Researcher: The target is a DUF6950 family protein from Sinorhizobium, and the site is a patch of strands and loops. The binder is a 93-residue minibinder.

Target sequence: MRETLAQFIAANSAMPWTPGGAVDCCLALAEWAIWLGYPDPAAHLRGAYEPGQGQLDILARYGGALPLVASCAAAIGGRPVAVPEIGNIGVVGSARNPLRQFGVIHDGHSWLTRTPTGWTTVSAKALGIWKI

Starting binder: MSEIKKLAKKYLEYYRKFKNSKDEEEKEKYENKLFDSVYKIMKLIRKKYSQEELKEKYKEAYDTLNGLFSALISGSPDNEEKIKALLNADILD

Modelled complex:
């Protein structure tokens, strides 16, 4: 798992990142699921929204990144867990502000999130965690 | 003044408004503007420099941007000293 995750992070960080927002964070988690050999859990989102403002419309309809990621995790047989392990996906951020919820991957020590400049560590309480 | 410096100054303005906000809707408004500003800065910097260049040549600014973003995610927007340090960073010139 550790070597596989490190390879994904390096490869994904080198690629162009689609324009920002919590939906793009969900797509980054979908790329991790694909890397692990799952069918694309976000296939229904690709081409379903315009970059930028259209992402806010998707988040408003789902009620934030937390329900969106939960739906995608369930679609590939992901299981909610209480304690994170390496390779687990999650959502961190604000339970009260759905526009402040971000998709993350656990590296065994910290949560990692995708930004325009690559993957970076974040120190935040998880709102949800899934084993995939 | 570079576009990146203008965005960093806007970030500082929104940070001060966020701190001085008295209701939750106003705080959320400026919090969203803070996220938008840091994303735009990161996008522009990534267009100019590769990830390797950022880590090797502009490490201090790279770490500061990541720290601002992480602090926003954790619900504790960073202090003015880090924002002012970013405004003086060579990468913005």
């Amino acid at each position: 798992m550790r070597e596989t995750l490190a390879q994904f992070i390096a490869a994904n960080s080198a690629m162009p990142w689609t324009p920002g927002g919590a939906v793009d964070c969900c797509l980054a988690l979908a790329e991790w699921a694909i890397w692990l050999g799952y069918p694309d859990p976000a296939a229904h989102l690709r081409g379903a929204y315009e970059p930028g403002q259209g992402q806010l419309d998707i988040l408003a309809r789902y009620g934030g990144a937390l329900p969106l990621v939960a739906s995608c995790a369930a679609a590939i047989g992901g299981r909610p867990v209480a304690v994170p392990e390496i390779g687990n996906i999650g959502v961190v951020g604000s339970a009260r502000n759905p526009l402040r919820q971000f998709g993350v991957i656990h590296d065994g020590h910290s949560w990692l999130t995708r930004t325009p400049t690559g993957w970076t560590t974040v120190s935040a309480k998880a709102l949800g965690i899934w084993k995939i | 003044m570079s576009e990146i410096k203008k965005l960093a100054k806007k970030y500082l303005e929104y940070y001060r408004k966020f701190k001085n906000s008295k209701d939750e809707e106003e705080k959320e408004k400026y919090e969203n503007k803070l996220f938008d500003s840091v994303y735009k800065i990161m996008k522009l910097i990534r267009k100019k420099y590769s990830q390797e260049e950022l880590k090797e040549k502009y490490k201090e600014a790279y770490d500061t941007l990541n720290g601002l973003f992480s602090a926003l995610i954790s619900g504790s927007p960073d202090n003015e000293e880090k924002i002012k340090a970013l405004l003086n960073a060579d990468i913005l010139d």

How do they meet?

Modeller: Every structure and outcome here is a computed prediction, with nothing measured experimentally. Binder helices 2 and 3 face the target's loop residues W17, R96 to R100 and T115 to T117, along with strand residues such as F102 and T113. Each mutant is made from, and compared with, the best design so far, the incumbent.

Researcher: Would E to D at position 24 with F to H at position 69 make a stronger or weaker candidate?

Modeller: Far weaker, the prediction suggests, so the starting design stays. Binder E24, on helix 2, rests against target R96, and F69, on helix 3, against target T113 and T115. The mutant cannot be placed reliably. Polar histidine may suit the threonine methyl groups poorly, but the replacements are not separated.

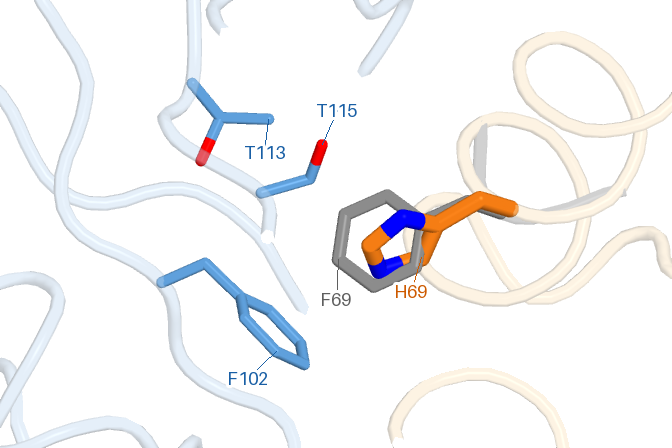
F to H at position 69, overlaid on the incumbent's pose near target F102, T113 and T115, with the old side chain gray, the new orange and target residues blue. Here and below, any dashes link polar atoms that lie close in one sampled model; the description keeps to bonds found in a majority of the models.

Researcher: Do E to D at position 28 and K to E at position 43 weaken or strengthen the association?

Modeller: They are predicted to strengthen it, and both carry forward. On helix 2, E43 keeps the lysine's contacts with target P19 and P116 and adds target W17, while binder D28 only grazes target N97. The added packing may help, though neither replacement can claim the gain alone.

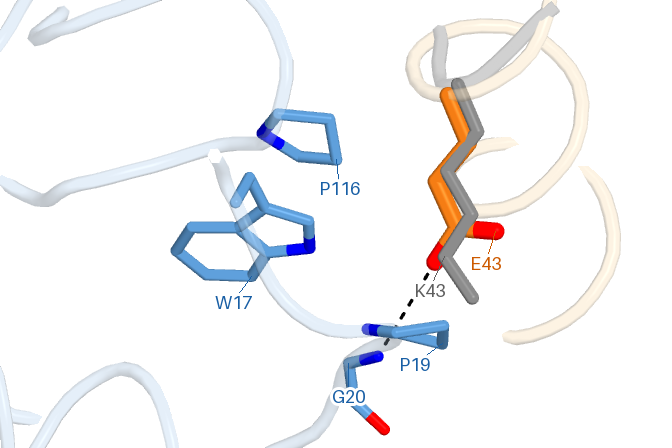
K to E at position 43, beside target W17, P19, G20 and P116.

Researcher: Does Y to F at position 39 with D to P at position 90 improve binding?

Modeller: No, modelled binding worsens, and neither is kept. Binder Y39, on helix 2, touches target W17, F102 and P116; phenylalanine loses F102. Position 90 lies in a loop with no lasting target contact, although proline could restrict the backbone there.

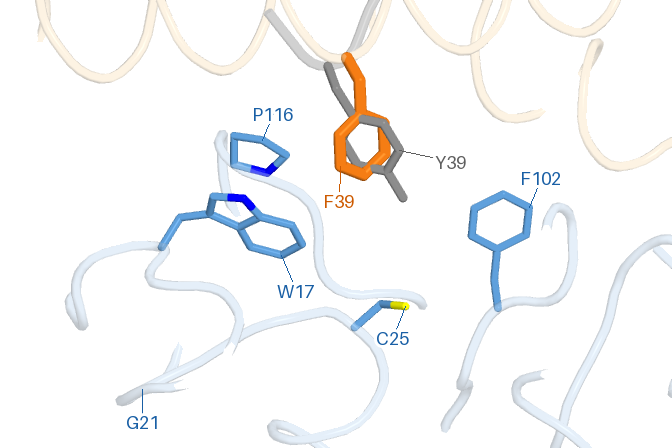
Y to F at position 39, among target W17, G21, C25, F102 and P116.

Researcher: Take M to L at position 42, L to Y at position 54, S to L at position 70 and S to A at position 74. Do they improve or worsen binding?

Modeller: They greatly worsen predicted binding, so the incumbent stands. The binder shifts: position 42, on helix 2, trades target T115, P116 and T117 for P19, and position 54, on helix 3, leaves target T117. Binder Y39, E43 and R46 all lose target P116, suggesting that the fit around this loop matters.

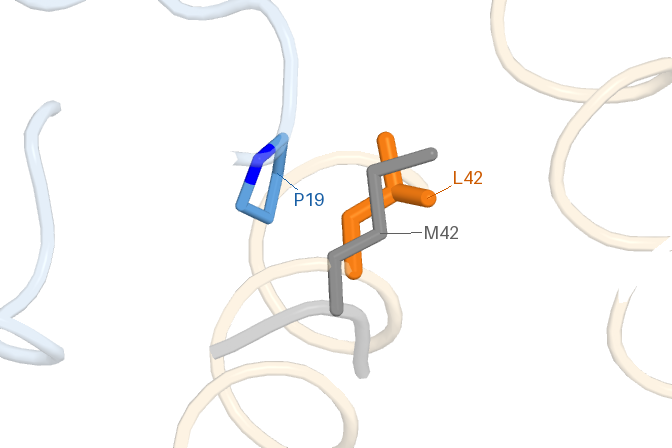
M to L at position 42 near target P19, with the old binder overlaid on the new pose.

Researcher: Is the effect on affinity of Y to F at position 39 with I to L at position 91 positive, negative or null?

Modeller: About null, as computed, so neither is adopted. Binder F39 touches target F102 and P116 but loses W17, and loop position 91 still makes no steady contact. Binder Y62 and S70 gain hydrogen bonds. The tyrosine hydroxyl looks dispensable, which casts suspicion on the earlier proline at position 90.

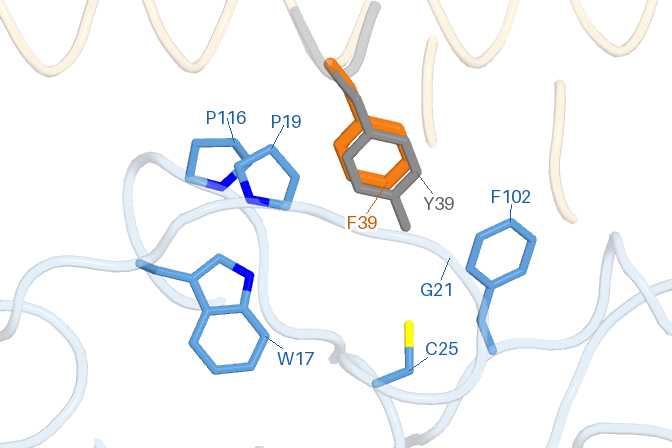
Y to F at position 39, with target W17, P19, F102 and P116.

Researcher: Would E to Y at position 31 with S to Y at position 70 bind more strongly or more weakly?

Modeller: More weakly, by prediction, and both are dropped. On helix 2, Y31 still lies against target R100 but cannot form glutamate's salt bridge. On helix 3, Y70 spreads across target T121, V122 and S123. Binder D28 picks up a bridge to target R100, while binder F35 loses that arginine. The new contacts apparently fail to compensate.

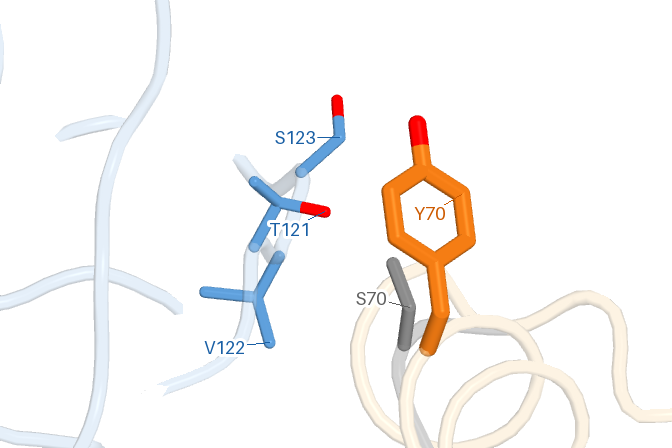
S to Y at position 70, alongside target T121, V122 and S123.

Researcher: Consider F to I at position 35, M to F at position 42, L to A at position 72 and N to Q at position 79. Do they weaken or strengthen the association?

Modeller: They strengthen the modelled association, making this mutant the incumbent. On helix 2, I35 retains target R100 and F102, and F42 retains target T115, P116 and T117. Binder A72 only brushes target R100, and Q79, on helix 4, has no stable contact. Binder Y62 gains a hydrogen bond to target T117, as does S70 to the backbone of target S123. An aromatic ring may sit well on the target's proline, but its contribution is not isolated.

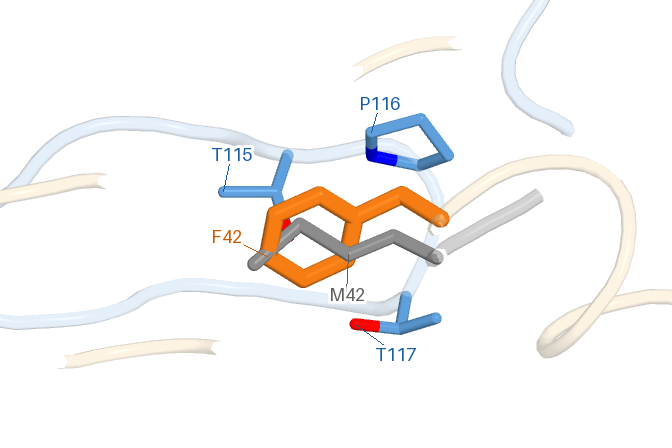
M to F at position 42, against target T115, P116 and T117.

Researcher: Does binding improve with E to F at position 24, E to D at position 31, I to K at position 35 and I to K at position 45?

Modeller: No, it is expected to be far worse, and none is retained. All lie on helix 2, where E24 and E31 form salt bridges with target R96 and R100, respectively. No trustworthy pose emerges. Plausibly, removing an acid and placing lysine near target R100 and F102 spoils both charge pairing and nonpolar packing.

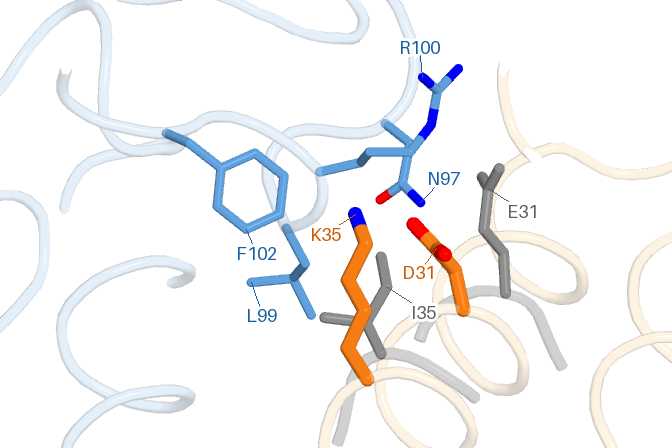
I to K at position 35 and E to D at position 31, overlaid on the incumbent's pose near target N97, L99, R100 and F102.

Researcher: Can you tell me whether E to P at position 24 with G to L at position 75 improves or worsens binding?

Modeller: Neither; the prediction looks neutral, and the incumbent remains. Binder P24 gives up the salt bridge to target R96, while L75, in a loop, settles against target R100. Either that bridge matters little or the leucine offsets its loss.

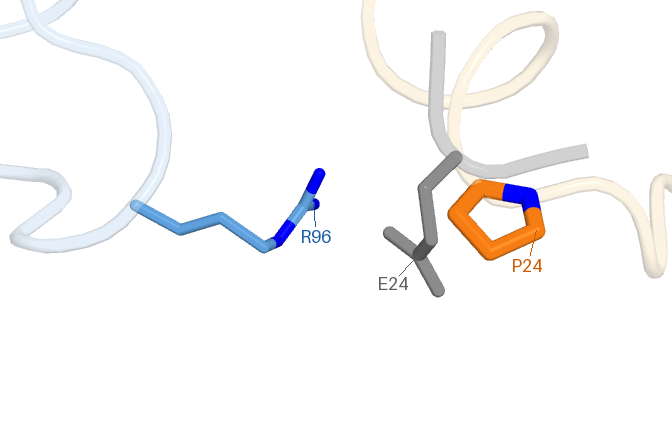
E to P at position 24, near target R96.

Researcher: Is the effect of E to T at position 56 with F to L at position 69 positive, negative or null?

Modeller: Positive for predicted affinity, so both helix 3 replacements carry forward. Position 56 has no persistent target contact before or after. Binder L69 keeps target T115 but gives up F102 and T113, and binder S70 loses target V122. These contacts do not explain the gain.

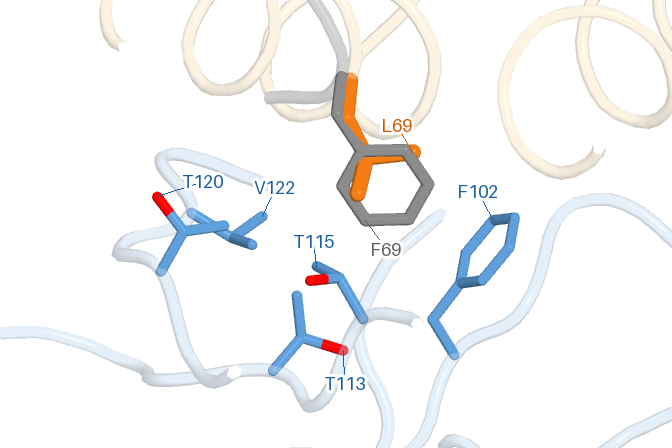
F to L at position 69, among target F102, T113, T115, T120 and V122.

Researcher: Would E to D at position 31 with A to N at position 72 give a stronger or weaker candidate?

Modeller: Much weaker, as modelled, so neither stays. Binder D31 preserves the salt bridge to target R100 but loses the packing against it and the hydrogen bond to target N97. N72, on helix 3, skims that arginine as alanine does. Glutamate's reach may matter as well as its charge, though asparagine could share the blame.

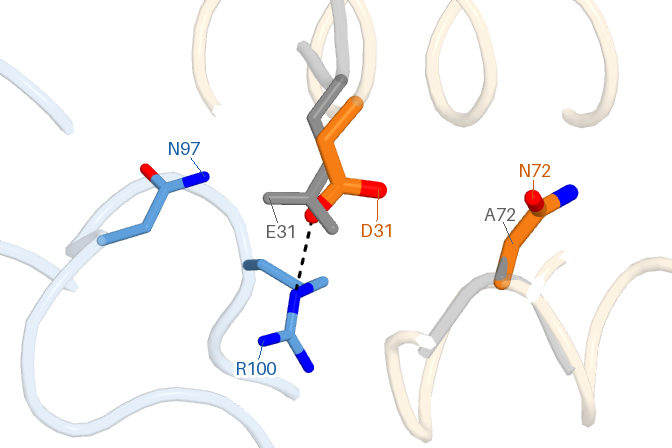
E to D at position 31 and A to N at position 72, beside target N97 and R100.

Researcher: Do F to E at position 42 and A to G at position 72 weaken or strengthen the association?

Modeller: They weaken it sharply in the prediction, and both are discarded. The mutant has no dependable placement. Glutamate would put a charge where binder F42 covers target T115, P116 and T117, probably at a cost in shedding water, and glycine may loosen helix 3.

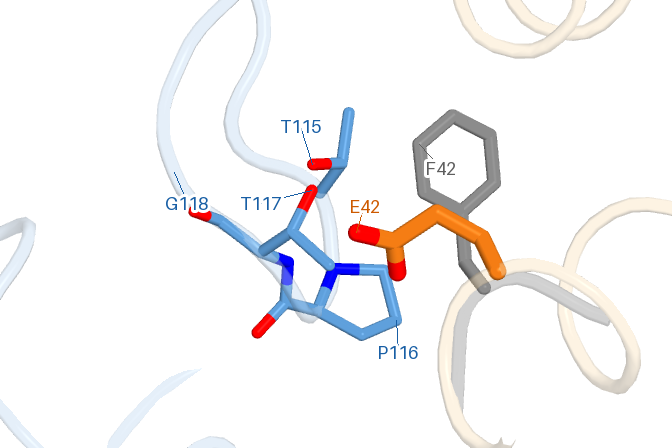
F to E at position 42, overlaid on the incumbent's pose near target T115 to G118.

Researcher: Does binding improve with N to D at position 32, Y to R at position 39, E to L at position 43 and I to R at position 73?

Modeller: No, computed binding is far worse, and the incumbent holds. Binder I73, on helix 3, nestles against target F102 and V122, while binder Y39 meets target W17, F102 and P116. Arginines probably suit these nonpolar surfaces poorly, but the mutant's pose is uncertain and the other replacements may contribute.

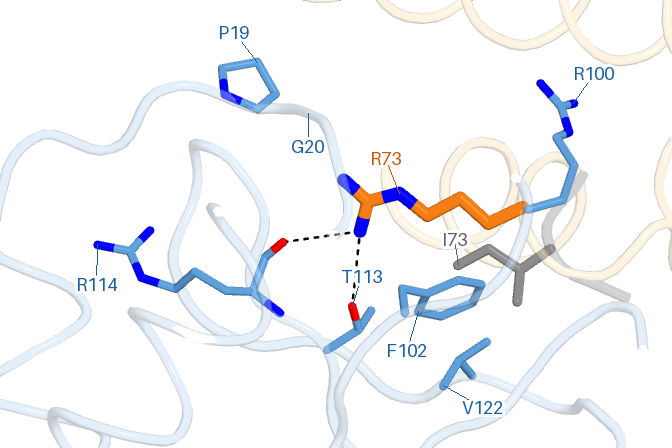
I to R at position 73, with target R100, F102, T113 and V122.

Researcher: Do R to W at position 46 and S to Q at position 74 improve or worsen binding?

Modeller: They are predicted to worsen it greatly, so neither is kept. R46, on helix 2, lies against target W17 and P116, and S74, on helix 3, against target A124. Bulkier side chains may crowd these spots, although no reliable pose supports that reading.

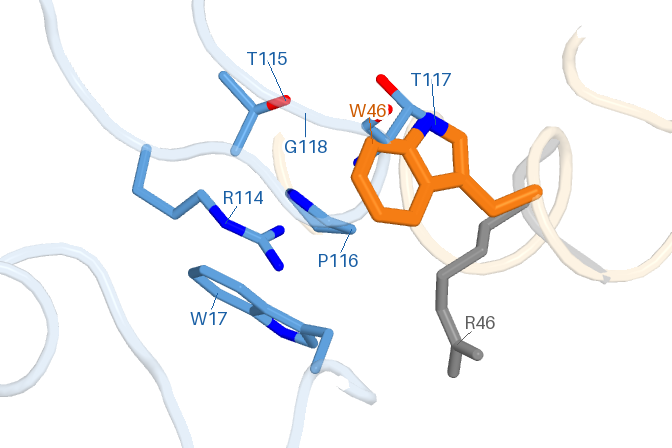
R to W at position 46, overlaid on the incumbent's pose near target W17 and R114 to G118.

Researcher: Is the effect of N to R at position 32 with R to H at position 46 positive, negative or null?

Modeller: Strongly negative for modelled affinity, leaving the incumbent unchanged. On helix 2, R32 loses asparagine's hydrogen bond to target N97, and H46 exchanges target W17 for T18. The binder moves, and its E31 also loses target N97. New contacts form, but seemingly in a poorer register.

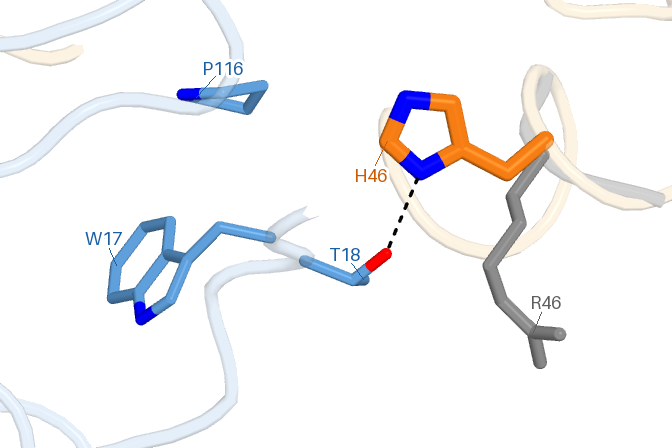
R to H at position 46 near target W17, T18 and P116, with the old binder overlaid on the new pose.

Researcher: Would E to P at position 43, Y to F at position 62, L to Q at position 69 and I to L at position 73 make a stronger or weaker candidate?

Modeller: A far weaker one is predicted, and none carries forward. Its placement is unresolved. Proline could disrupt helix 2; on helix 3, F62 lacks the hydroxyl for bonding to target T117, and Q69 brings a polar group to the packing against target T115.

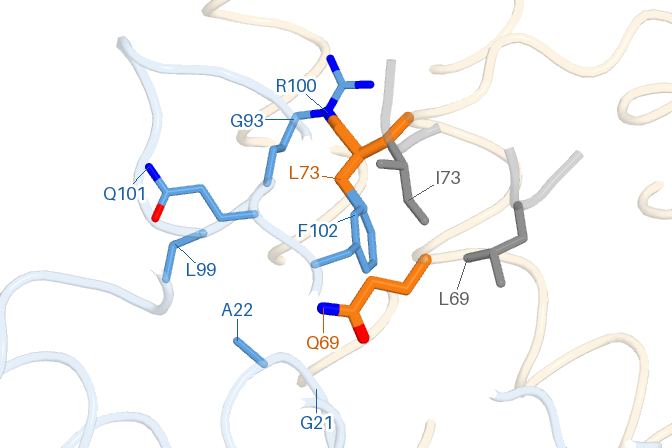
I to L at position 73 and L to Q at position 69, with target L99, R100, Q101 and F102.

Researcher: Do E to R at position 43, Q to I at position 51, S to P at position 70 and S to R at position 74 weaken or strengthen the association?

Modeller: They greatly weaken the computed association, and all are dropped. On helix 3, Q51 and S70 hydrogen-bond to the target backbone at T117 and S123, respectively. Isoleucine and proline side chains cannot do that, and added arginines may be repelled by the target's own. Without a credible pose, these remain inferences.

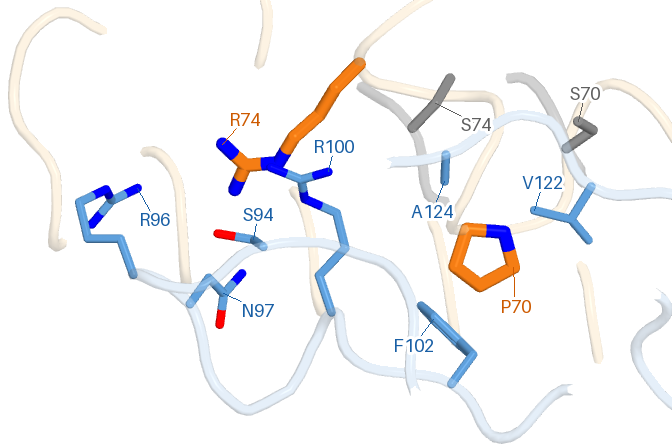
S to R at position 74 and S to P at position 70, overlaid on the incumbent's pose near target R96, R100, V122 and A124.

Researcher: Which design is best overall?

Modeller: The incumbent carrying D28, I35, F42, E43, T56, L69, A72 and Q79. It is predicted to bind far better than the start, with a confidently modelled interface.

Its sequence: MSEIKKLAKKYLEYYRKFKNSKDEEEKDKYENKLIDSVYKIFELIRKKYSQEELKTKYKEAYDTLNGLLSAAISGSPDQEEKIKALLNADILD

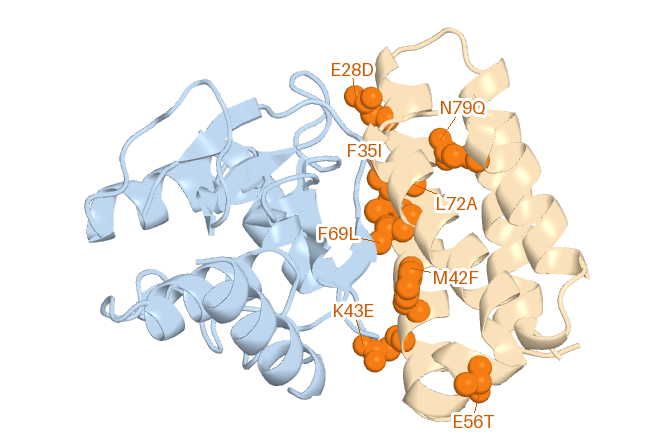
The final complex, with the target pale blue, the binder pale orange and side chains that differ from the start as orange spheres.

Researcher: What does this target want from a binder?

Modeller: The predictions favor acids facing target R96 and R100, particularly glutamate at binder position 31, which joins binder N32 in hydrogen-bonding to target N97. They favor nonpolar binder residues at 35 and 73 against target F102, an aromatic at 39 near target W17 and P116, and phenylalanine at 42 with leucine at 69 around target T115. Binder E43 and R46 flank target W17, while binder Q51, Y62 and S70 supply hydrogen bonds.

They disfavor mutants that put charged or polar groups at binder positions 35, 39, 42, 69 or 73, shorten E31, replace R46, enlarge S70 or S74, or insert proline at 43 or 70. Since replacements always come in groups, each of these preferences is an inference.